# Nanobody edits against a Nitrosopumilus cyclin family protein

Target, a cyclin family protein from Nitrosopumilus sp. (possibly one domain of it): MDSSLLNYYGRLREGLALSDLTMNHAILIHEKVLNSKFRNGFDPFVLASSCVYIASRYRDTPRTLKQVSTIGGIPRKDIARCYRLLRKNSIEIGIVLPDSYNSDPDLKDWR

Starting binder, a 124-residue nanobody: QVQLVESGGGLVQAGGSLRLSCAASRRTFSLLNMAWFRQAPGKEREFVAKISSSGSSTTYGDSVKGRFTISRDNAEYLVYLQMDSLKPEDTAVYYCAAAYFSSGTWTVEEVTYWGQGTQVTVSS

Backbone model:
């Protein structure tokens, strides 16, 4: 975590109106990814955007890929690709993902 | 990953003072908001004091306000809790805590990193 990345998380927090609890959860996910074999798989801001997306849906304050992309300036397709990799490998990484009952319509558009 | 290690706990008579220290393992310490929590036997872990990452803002629990002082040394990755006018009800395990995002008084759920705790015992 450096100042530039923390400032990016702060922009997402403010723009998405997310709680400190949700944001701190997103950072924990980010650190677990950096401690896994996927540490070099993504641009840090793409990864941060995916971590916020996951945390918002896990903490029951769901945001769509479009919402995260609009506030963060990262293309939805890049966030979606990162999310799908993390979802596929969640057990190896040691992260808990939200139930898929509330699927994001934006994910369907990125096949 | 941040590791937090507390020290300075011990036995002290009521009315006495202790200073707790918390050492952090990472240079990102200067970006972290830091806090102390405590847990007495049979009770829930409660908020004691918080200090912002820059050190410019502090918050205290009502039961310790005016008696305890939180401070930090970002160059040495240290947080302190100066505890004065100690009472038997201050007897607890004291935990160092950290998070990148913090507002107001923390709840246990808002903490990202915990230390292992240090025992403080205040005898009457």
């Amino acid at each position: 975590m450096d100042s530039s990345l923390l400032n990016y998380y702060g922009r997402l927090r403010e723009g998405l109106a997310l709680s400190d609890l949700t944001m701190n959860h997103a950072i924990l996910i980010h650190e677990k990814v950096l401690n896994s074999k996927f540490r070099n798989g993504f641009d840090p801001f793409v990864l941060a955007s995916s971590c916020v997306y996951i945390a918002s849906r896990y903490r029951d304050t769901p945001r769509t890929l479009k919402q995260v992309s609009t506030i963060g300036g990262i293309p939805r397709k890049d966030i979606a690709r990162c999310y799908r990799l993390l979802r596929k490998n969640s057990i190896e990484i040691g992260i808990v993902l939200p139930d898929s009952y509330n699927s994001d319509p934006d994910l369907k558009d990125w096949r | 990953q941040v590791q937090l290690v507390e020290s300075g706990g011990g036995l002290v008579q009521a009315g006495g003072s202790l200073r707790l220290s918390c050492a952090a393992s990472r240079r990102t310490f200067s970006l972290l908001n830091m806090a102390w929590f405590r847990q007495a036997p049979g009770k829930e872990r409660e908020f004691v004091a918080k200090i912002s990452s820059s050190g410019s803002s502090t918050t205290y629990g009502d039961s310790v306000k005016g008696r305890f002082t939180i401070s930090r040394d970002n160059a040495e990755y240290l947080v302190y809790l100066q505890m004065d006018s100690l009472k038997p009800e201050d007897t607890a395990v004291y935990y160092c805590a950290a998070a990148y995002f913090s507002s107001g008084t923390w709840t246990v759920e808002e903490v990202t990193y915990w230390g292992q705790g240090t025992q403080v015992t205040v005898s009457s």

The site was mostly helical, running from the target's N-terminal Met1 and Asp2 through Leu6 to a stretch from Asp20 to Asn35. In the binder's CDR3, Phe101 lay against target Leu6, Tyr9, Gly10, Arg13, Asp20, Met23 and Ile27, beside Tyr100. The binder's Ser103 and Tyr113 hydrogen-bonded to target Asp20 and Glu31, respectively, and CDR1 covered the target's N-terminus.

All structures and effects reported here come from computational prediction, and none was measured. Residues are numbered sequentially along each chain, not by an antibody scheme, and edits always refer to the binder.

## CDR1 and the aromatic residues of CDR3

In round 1, T28S/L31Y weakened predicted affinity for the target. The binder's Leu31 had packed against target Met1, Asp2 and Leu6, whereas tyrosine met Ser3 and Leu6. Ser28 only grazed Met1, on which threonine had rested. The looser hold on the target's N-terminus may explain the loss, and the starting design remained the running best.

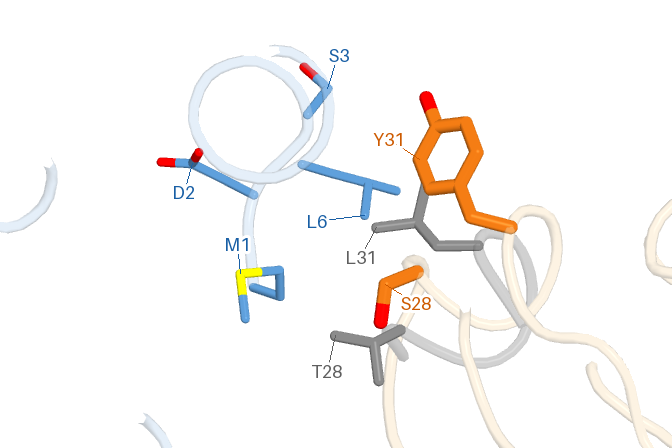
L31Y and T28S near target Met1, Asp2, Ser3 and Leu6, with old side chains in gray, new ones in orange and target residues in blue. In every panel, a dashed line is a polar contact in that particular model; the discussion ignores those that don't recur across predictions.

For the binder carrying S103D/Y113D in round 2, modelled association was disfavored relative to the running best. Asp103 formed a salt bridge with target Arg13 but sat close to target Asp20, where serine's side chain had made a hydrogen bond. Asp113 likewise replaced a hydrogen bond to target Glu31 with a like charge. Repulsion probably outweighed the salt bridge and some new contacts with target Asn24.

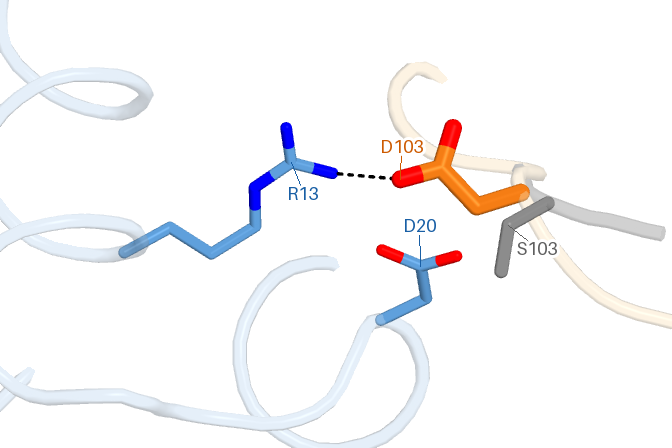
S103D beside target Arg13 and Asp20.

Round 3 assessed Y100E/F101S, whose predicted binding was far weaker than that of the running best. The variant could not be placed reliably on the target. Tyr100 had covered target Met1, Leu6 and Ile27, and Phe101 had been the most widely engaged residue. A carboxylate and a small hydroxyl presumably could not replace rings on this largely nonpolar surface.

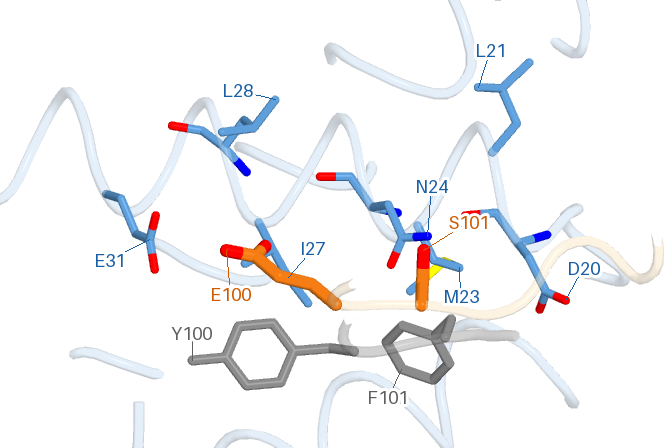
Y100E and F101S laid onto the earlier pose, with target residues including Asp20, Met23, Asn24 and Ile27.

S102A/T112V, in round 4, left the binder about equally good by prediction. Alanine, like serine, only brushed target Asp20. Val112 kept threonine's packing on target Leu28 and added Asn24, which also gained a hydrogen bond from the Tyr100 backbone. The added contacts brought no evident benefit, and neither edit was kept.

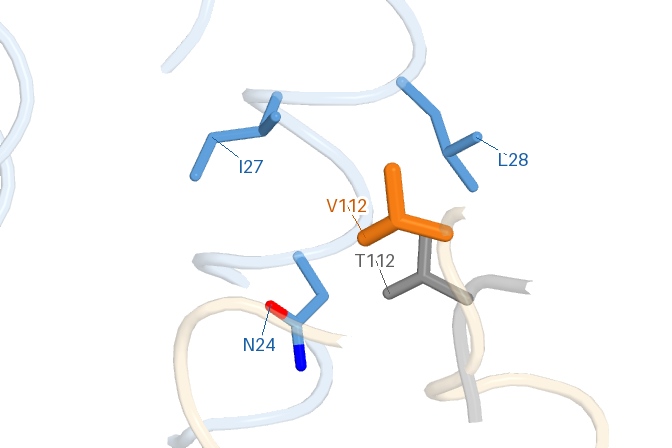
T112V beside target Asn24, Ile27 and Leu28.

In round 5, Y100K/Y113M sharply weakened predicted affinity, and no dependable pose emerged. Lysine brought a charge to the position that had faced target Leu6 and Ile27, while methionine lacked the hydroxyl for bonding to target Glu31. Either could have been responsible.

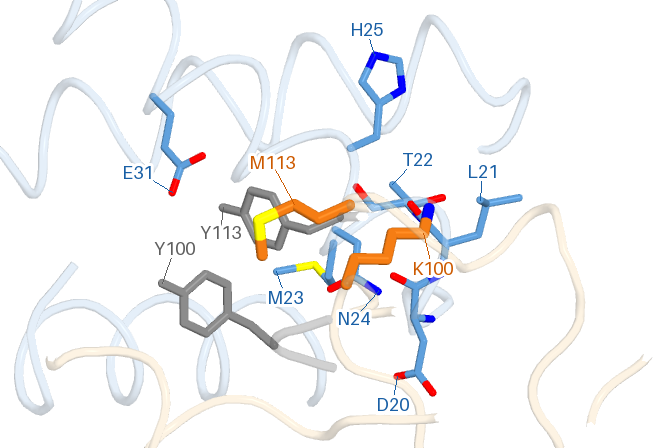
Y100K and Y113M laid onto the earlier pose, with target Asp20 through His25 and Glu31.

With F101S/S102N in round 6, computed association was strongly disfavored, and the binder's placement was uncertain. Ser102 had contributed little contact, so the likelier cause was removal of the Phe101 ring from between the target's helices. Both variants containing Ser101 had now fared alike.

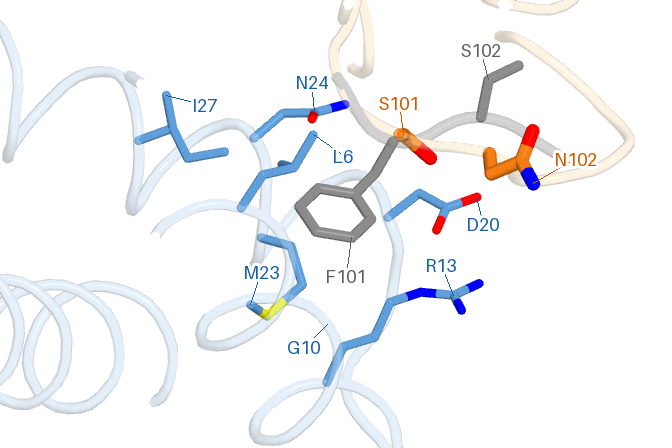
F101S and S102N laid onto the earlier pose, with target Leu6, Gly10, Arg13, Asp20, Met23, Asn24 and Ile27.

## The rim by target Asp20 and the N-terminal patch

Round 7 assessed S102N/G104E, and its predicted binding was stronger than that of the running best. Asn102 still only skimmed target Asp20, and position 104 had no persistent contact before or after. The binder's Ser103 lost its hydrogen bonds to Asp20, while its Glu110 gained packing on target Asn24 and lost a backbone bond to it. These contacts did not explain the gain, though replacing a flexible glycine may have altered the loop. Both edits were carried forward.

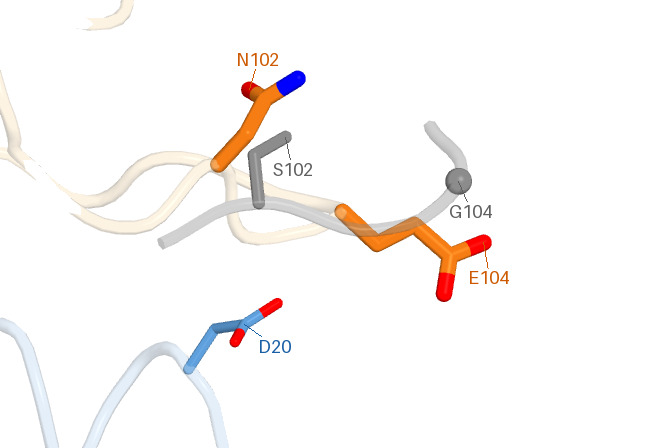
S102N and G104E, shown with target Asp20.

L31Y/T112V, in round 8, left a binder predicted to be weaker. The binder's Leu31 had been touching target Asp2, Ser3 and Leu6, but tyrosine kept only Leu6, and Phe101 lost its own contact there. Val112 packed on target Ile27, which threonine had barely reached. Together with round 1, this suggested that tyrosine fitted position 31 less well than leucine.

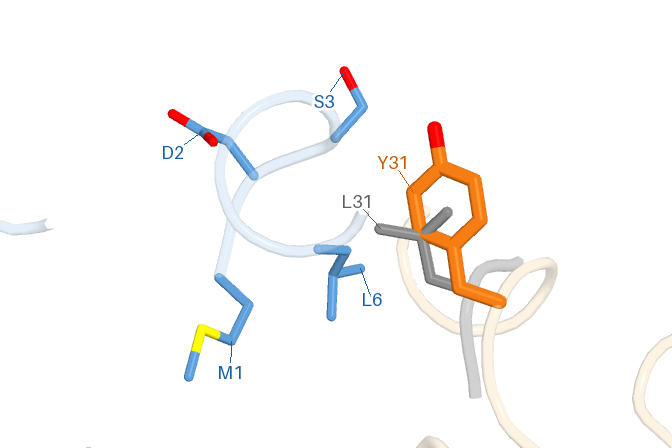
L31Y beside target Met1, Asp2, Ser3 and Leu6.

In round 9, S103Y/Y113G greatly weakened predicted affinity and left no trustworthy pose. A large ring replaced a serine that had only grazed target Asp20 and Leu21, and glycine removed the side chain that had packed and hydrogen-bonded against target Glu31. Crowding at one spot and lost support at the other were both plausible.

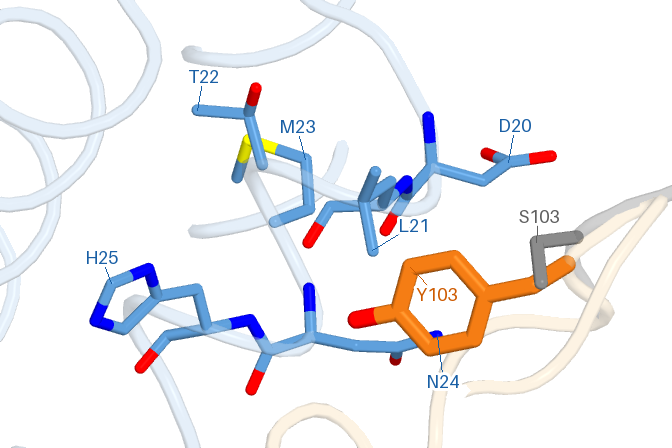
S103Y laid onto the earlier pose, with target Asp20 through His25.

For the binder carrying T28N/Y100V in round 10, modelled association was heavily disfavored. Asn28 gained a hydrogen bond to the backbone of target Met1. Val100 still reached target Leu6 and Ile27 and bonded to Asn24 through its backbone, but it lost Met1. The binder's Leu31 and Phe101 also slipped off target Ser3 and Leu6, respectively. A nonpolar residue at 100 was apparently not sufficient, perhaps because valine covered too little of the patch.

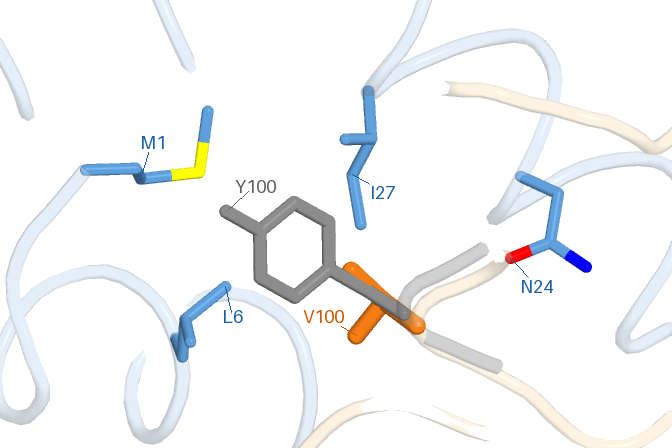
Y100V beside target Met1, Leu6, Asn24 and Ile27.

## The CDR3 flanks around target Asn24

Round 11 assessed A99N/E110D, whose computed binding was stronger than that of the running best. Asn99 packed against target Asn24, which alanine had hardly touched. The shorter Asp110 gave up packing on that residue but kept a hydrogen bond to it and the contact with target Leu21. The pair may have fitted better around the polar Asn24 side chain, and both edits were kept.

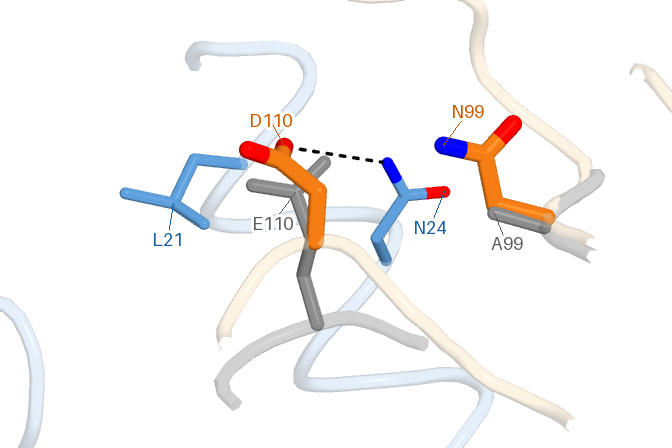
A99N and E110D near target Leu21 and Asn24.

T28S/T112V, in round 12, left the binder stronger by prediction and became the running best. Position 28 stayed in marginal contact with target Met1. Val112 settled on target Asn24 and Ile27, where threonine had been loose, and the Tyr100 backbone gained a bond to Asn24 as Asp110 lost its side-chain bond. Swapping a hydroxyl for a methyl could suit the Ile27 surface. However, both edits had appeared in earlier pairs without a gain, so any benefit seemed to depend on the surrounding residues.

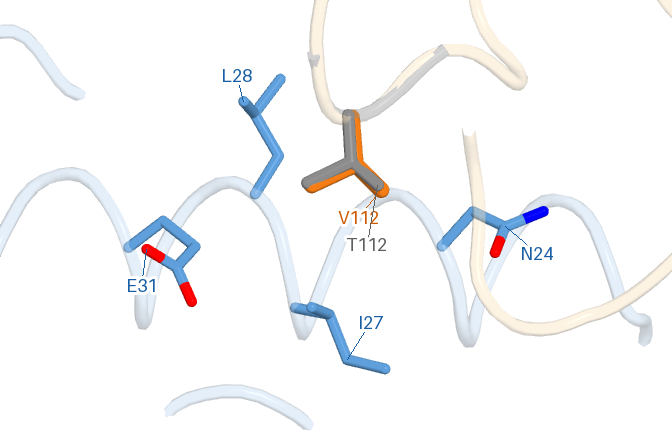
T112V beside target Asn24, Ile27, Leu28 and Glu31.

In round 13, D110F/V112L weakened predicted affinity by a wide margin. Phe110 packed on target Asp20 instead of Leu21, and Leu112 traded target Ile27 for Leu28. The Tyr100 backbone bond to target Asn24 disappeared, although Asn99 and the Val111 backbone formed new ones. The bulkier pair seemed to have pushed the loop into a poorer arrangement.

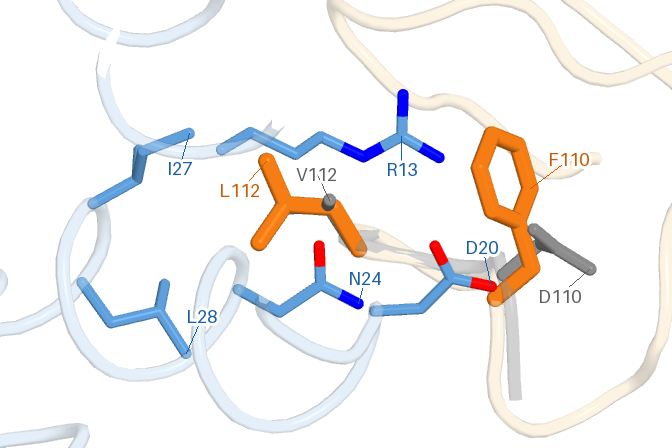
D110F and V112L, with the old binder laid onto the new pose, near target Arg13, Asp20, Asn24, Ile27 and Leu28.

With D110S/Y113K in round 14, modelled association was strongly disfavored relative to the running best. Ser110 only brushed target Leu21 and Asn24. Lys113 made no lasting contact, even though its charge might have complemented tyrosine's former partner, target Glu31. The binder's Glu109 also lost its salt bridge with target Arg59, suggesting that this whole flank had loosened.

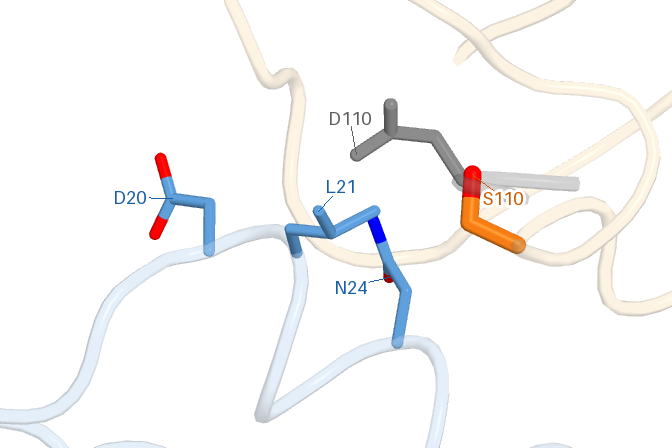
D110S near target Asp20, Leu21 and Asn24.

## The nonpolar core and its neighbors

Round 15 assessed L31E/Y100Q, and its predicted binding was far weaker, with no reliable placement. Both original side chains had rested on target Leu6, and the binder's Leu31 had also touched target Asp2. Polar replacements probably covered the leucine poorly, and the new glutamate may have been repelled by the aspartate.

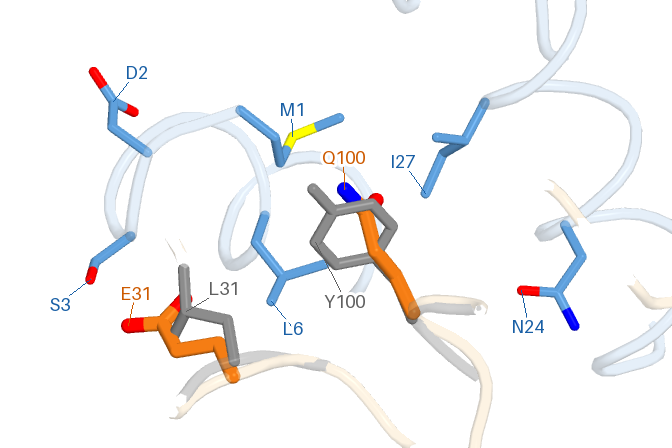
L31E and Y100Q laid onto the earlier pose, with target Met1, Asp2, Ser3, Leu6, Asn24 and Ile27.

S28F/S103H, in round 16, left a binder expected to be much weaker. Phe28 packed on target Met1, and His103 on target Asp20 and Leu21, where the serines had made only glancing contact. Meanwhile, the binder's Leu31 lost target Asp2, and its Glu109 stopped packing on target Arg59. Bulk at the rim may have disturbed the fit elsewhere.

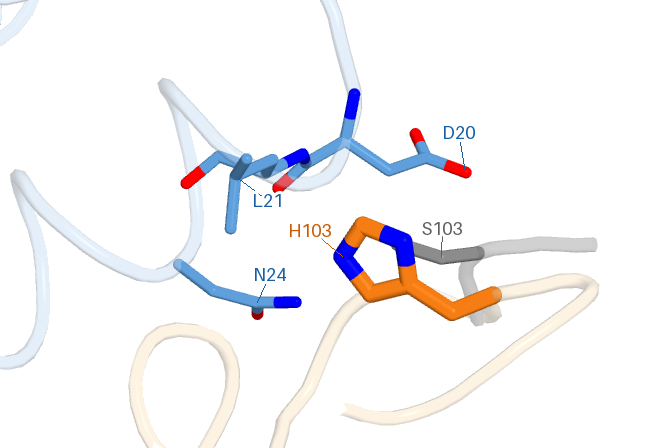
S103H beside target Asp20, Leu21 and Asn24.

In round 17, Y100F/V112L markedly weakened predicted affinity. Phe100 kept all of tyrosine's contacts, and Leu112 added target Leu28 to those of valine, while the binder's Glu109 lost packing on target Arg59. These small shifts did not account for so large a drop. Leucine was shared with round 13, but a role for the tyrosine hydroxyl could not be excluded.

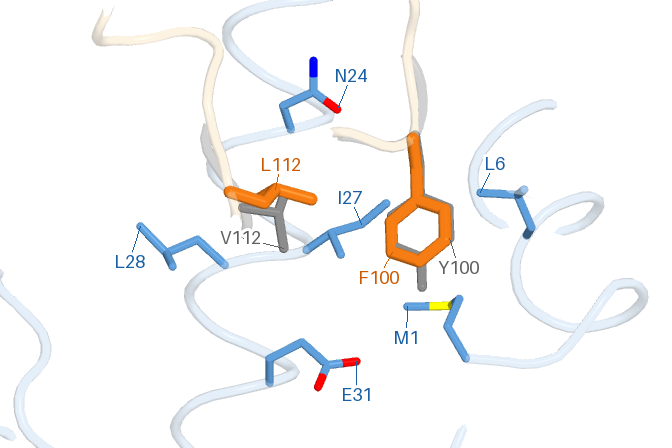
Y100F and V112L near target Met1, Leu6, Asn24, Ile27, Leu28 and Glu31.

For the binder carrying N102F/V112L in round 18, computed association was heavily disfavored, and the pose was unresolved. Phenylalanine put a large ring where asparagine had just skirted target Asp20. Every variant with Leu112 had now fallen far behind, hinting that valine's size suited the space by target Asn24 and Ile27, although leucine was never tried alone.

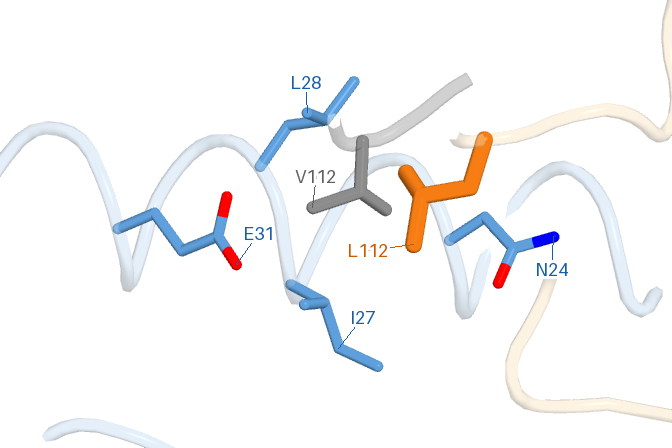
V112L beside target Asn24, Ile27, Leu28 and Glu31.

Round 19 assessed F101I/N102Y, whose predicted binding was far weaker than that of the running best, again without a credible pose. Isoleucine kept position 101 nonpolar but lacked the flat ring that had lain among target Leu6, Tyr9, Gly10 and Met23. An aromatic residue at 102, as in round 18, may also have interfered.

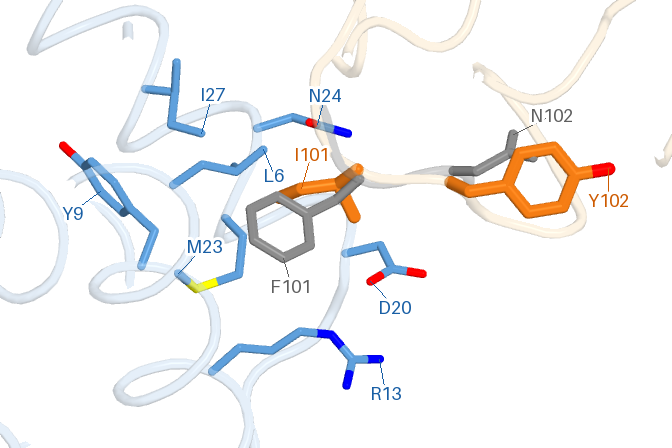
F101I and N102Y laid onto the earlier pose, with target Leu6, Tyr9, Arg13, Asp20, Met23, Asn24 and Ile27.

## The whole interface

The best design came from round 12 and carried T28S/A99N/S102N/G104E/E110D/T112V. It was predicted to bind far better than the start, with a confidently modelled interface that also included hydrogen bonds from its framework Gln1 to target Asn35 and the Leu34 backbone.

Final binder: QVQLVESGGGLVQAGGSLRLSCAASRRSFSLLNMAWFRQAPGKEREFVAKISSSGSSTTYGDSVKGRFTISRDNAEYLVYLQMDSLKPEDTAVYYCAANYFNSETWTVEDVVYWGQGTQVTVSS

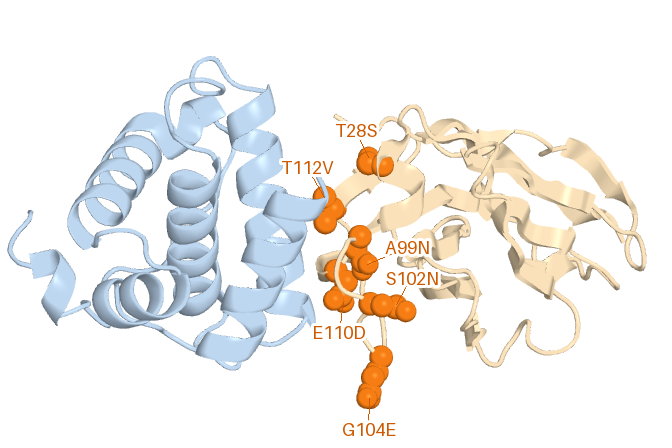
The final complex, with the target in pale blue, the binder in pale orange and side chains that differ from the start as orange spheres.

Because edits always came in pairs, single-position preferences remained inferences. The predictions favored a core of binder Tyr100 and Phe101 over target Leu6, Met23 and Ile27, with binder Leu31 beside it on target Asp2 and Leu6. Target Asn24 was the polar hub, bonding to the binder backbone at 100, 101 and 110 and flanked by compact Asn99 and Val112. Further out, the favored design held Asp110 on target Leu21, Glu109 paired with target Arg59, and Tyr113 on target Glu31. Asn102 and Glu104 were favored together despite making little direct contact.

The predictions disfavored every variant that replaced binder Leu31, Tyr100, Phe101 or Tyr113. They also argued against new acidic groups close to target Asp20 or Glu31, rings at binder positions 28, 102, 103 and 110, and leucine at 112. What they favored was an intact aromatic core with modest changes around it.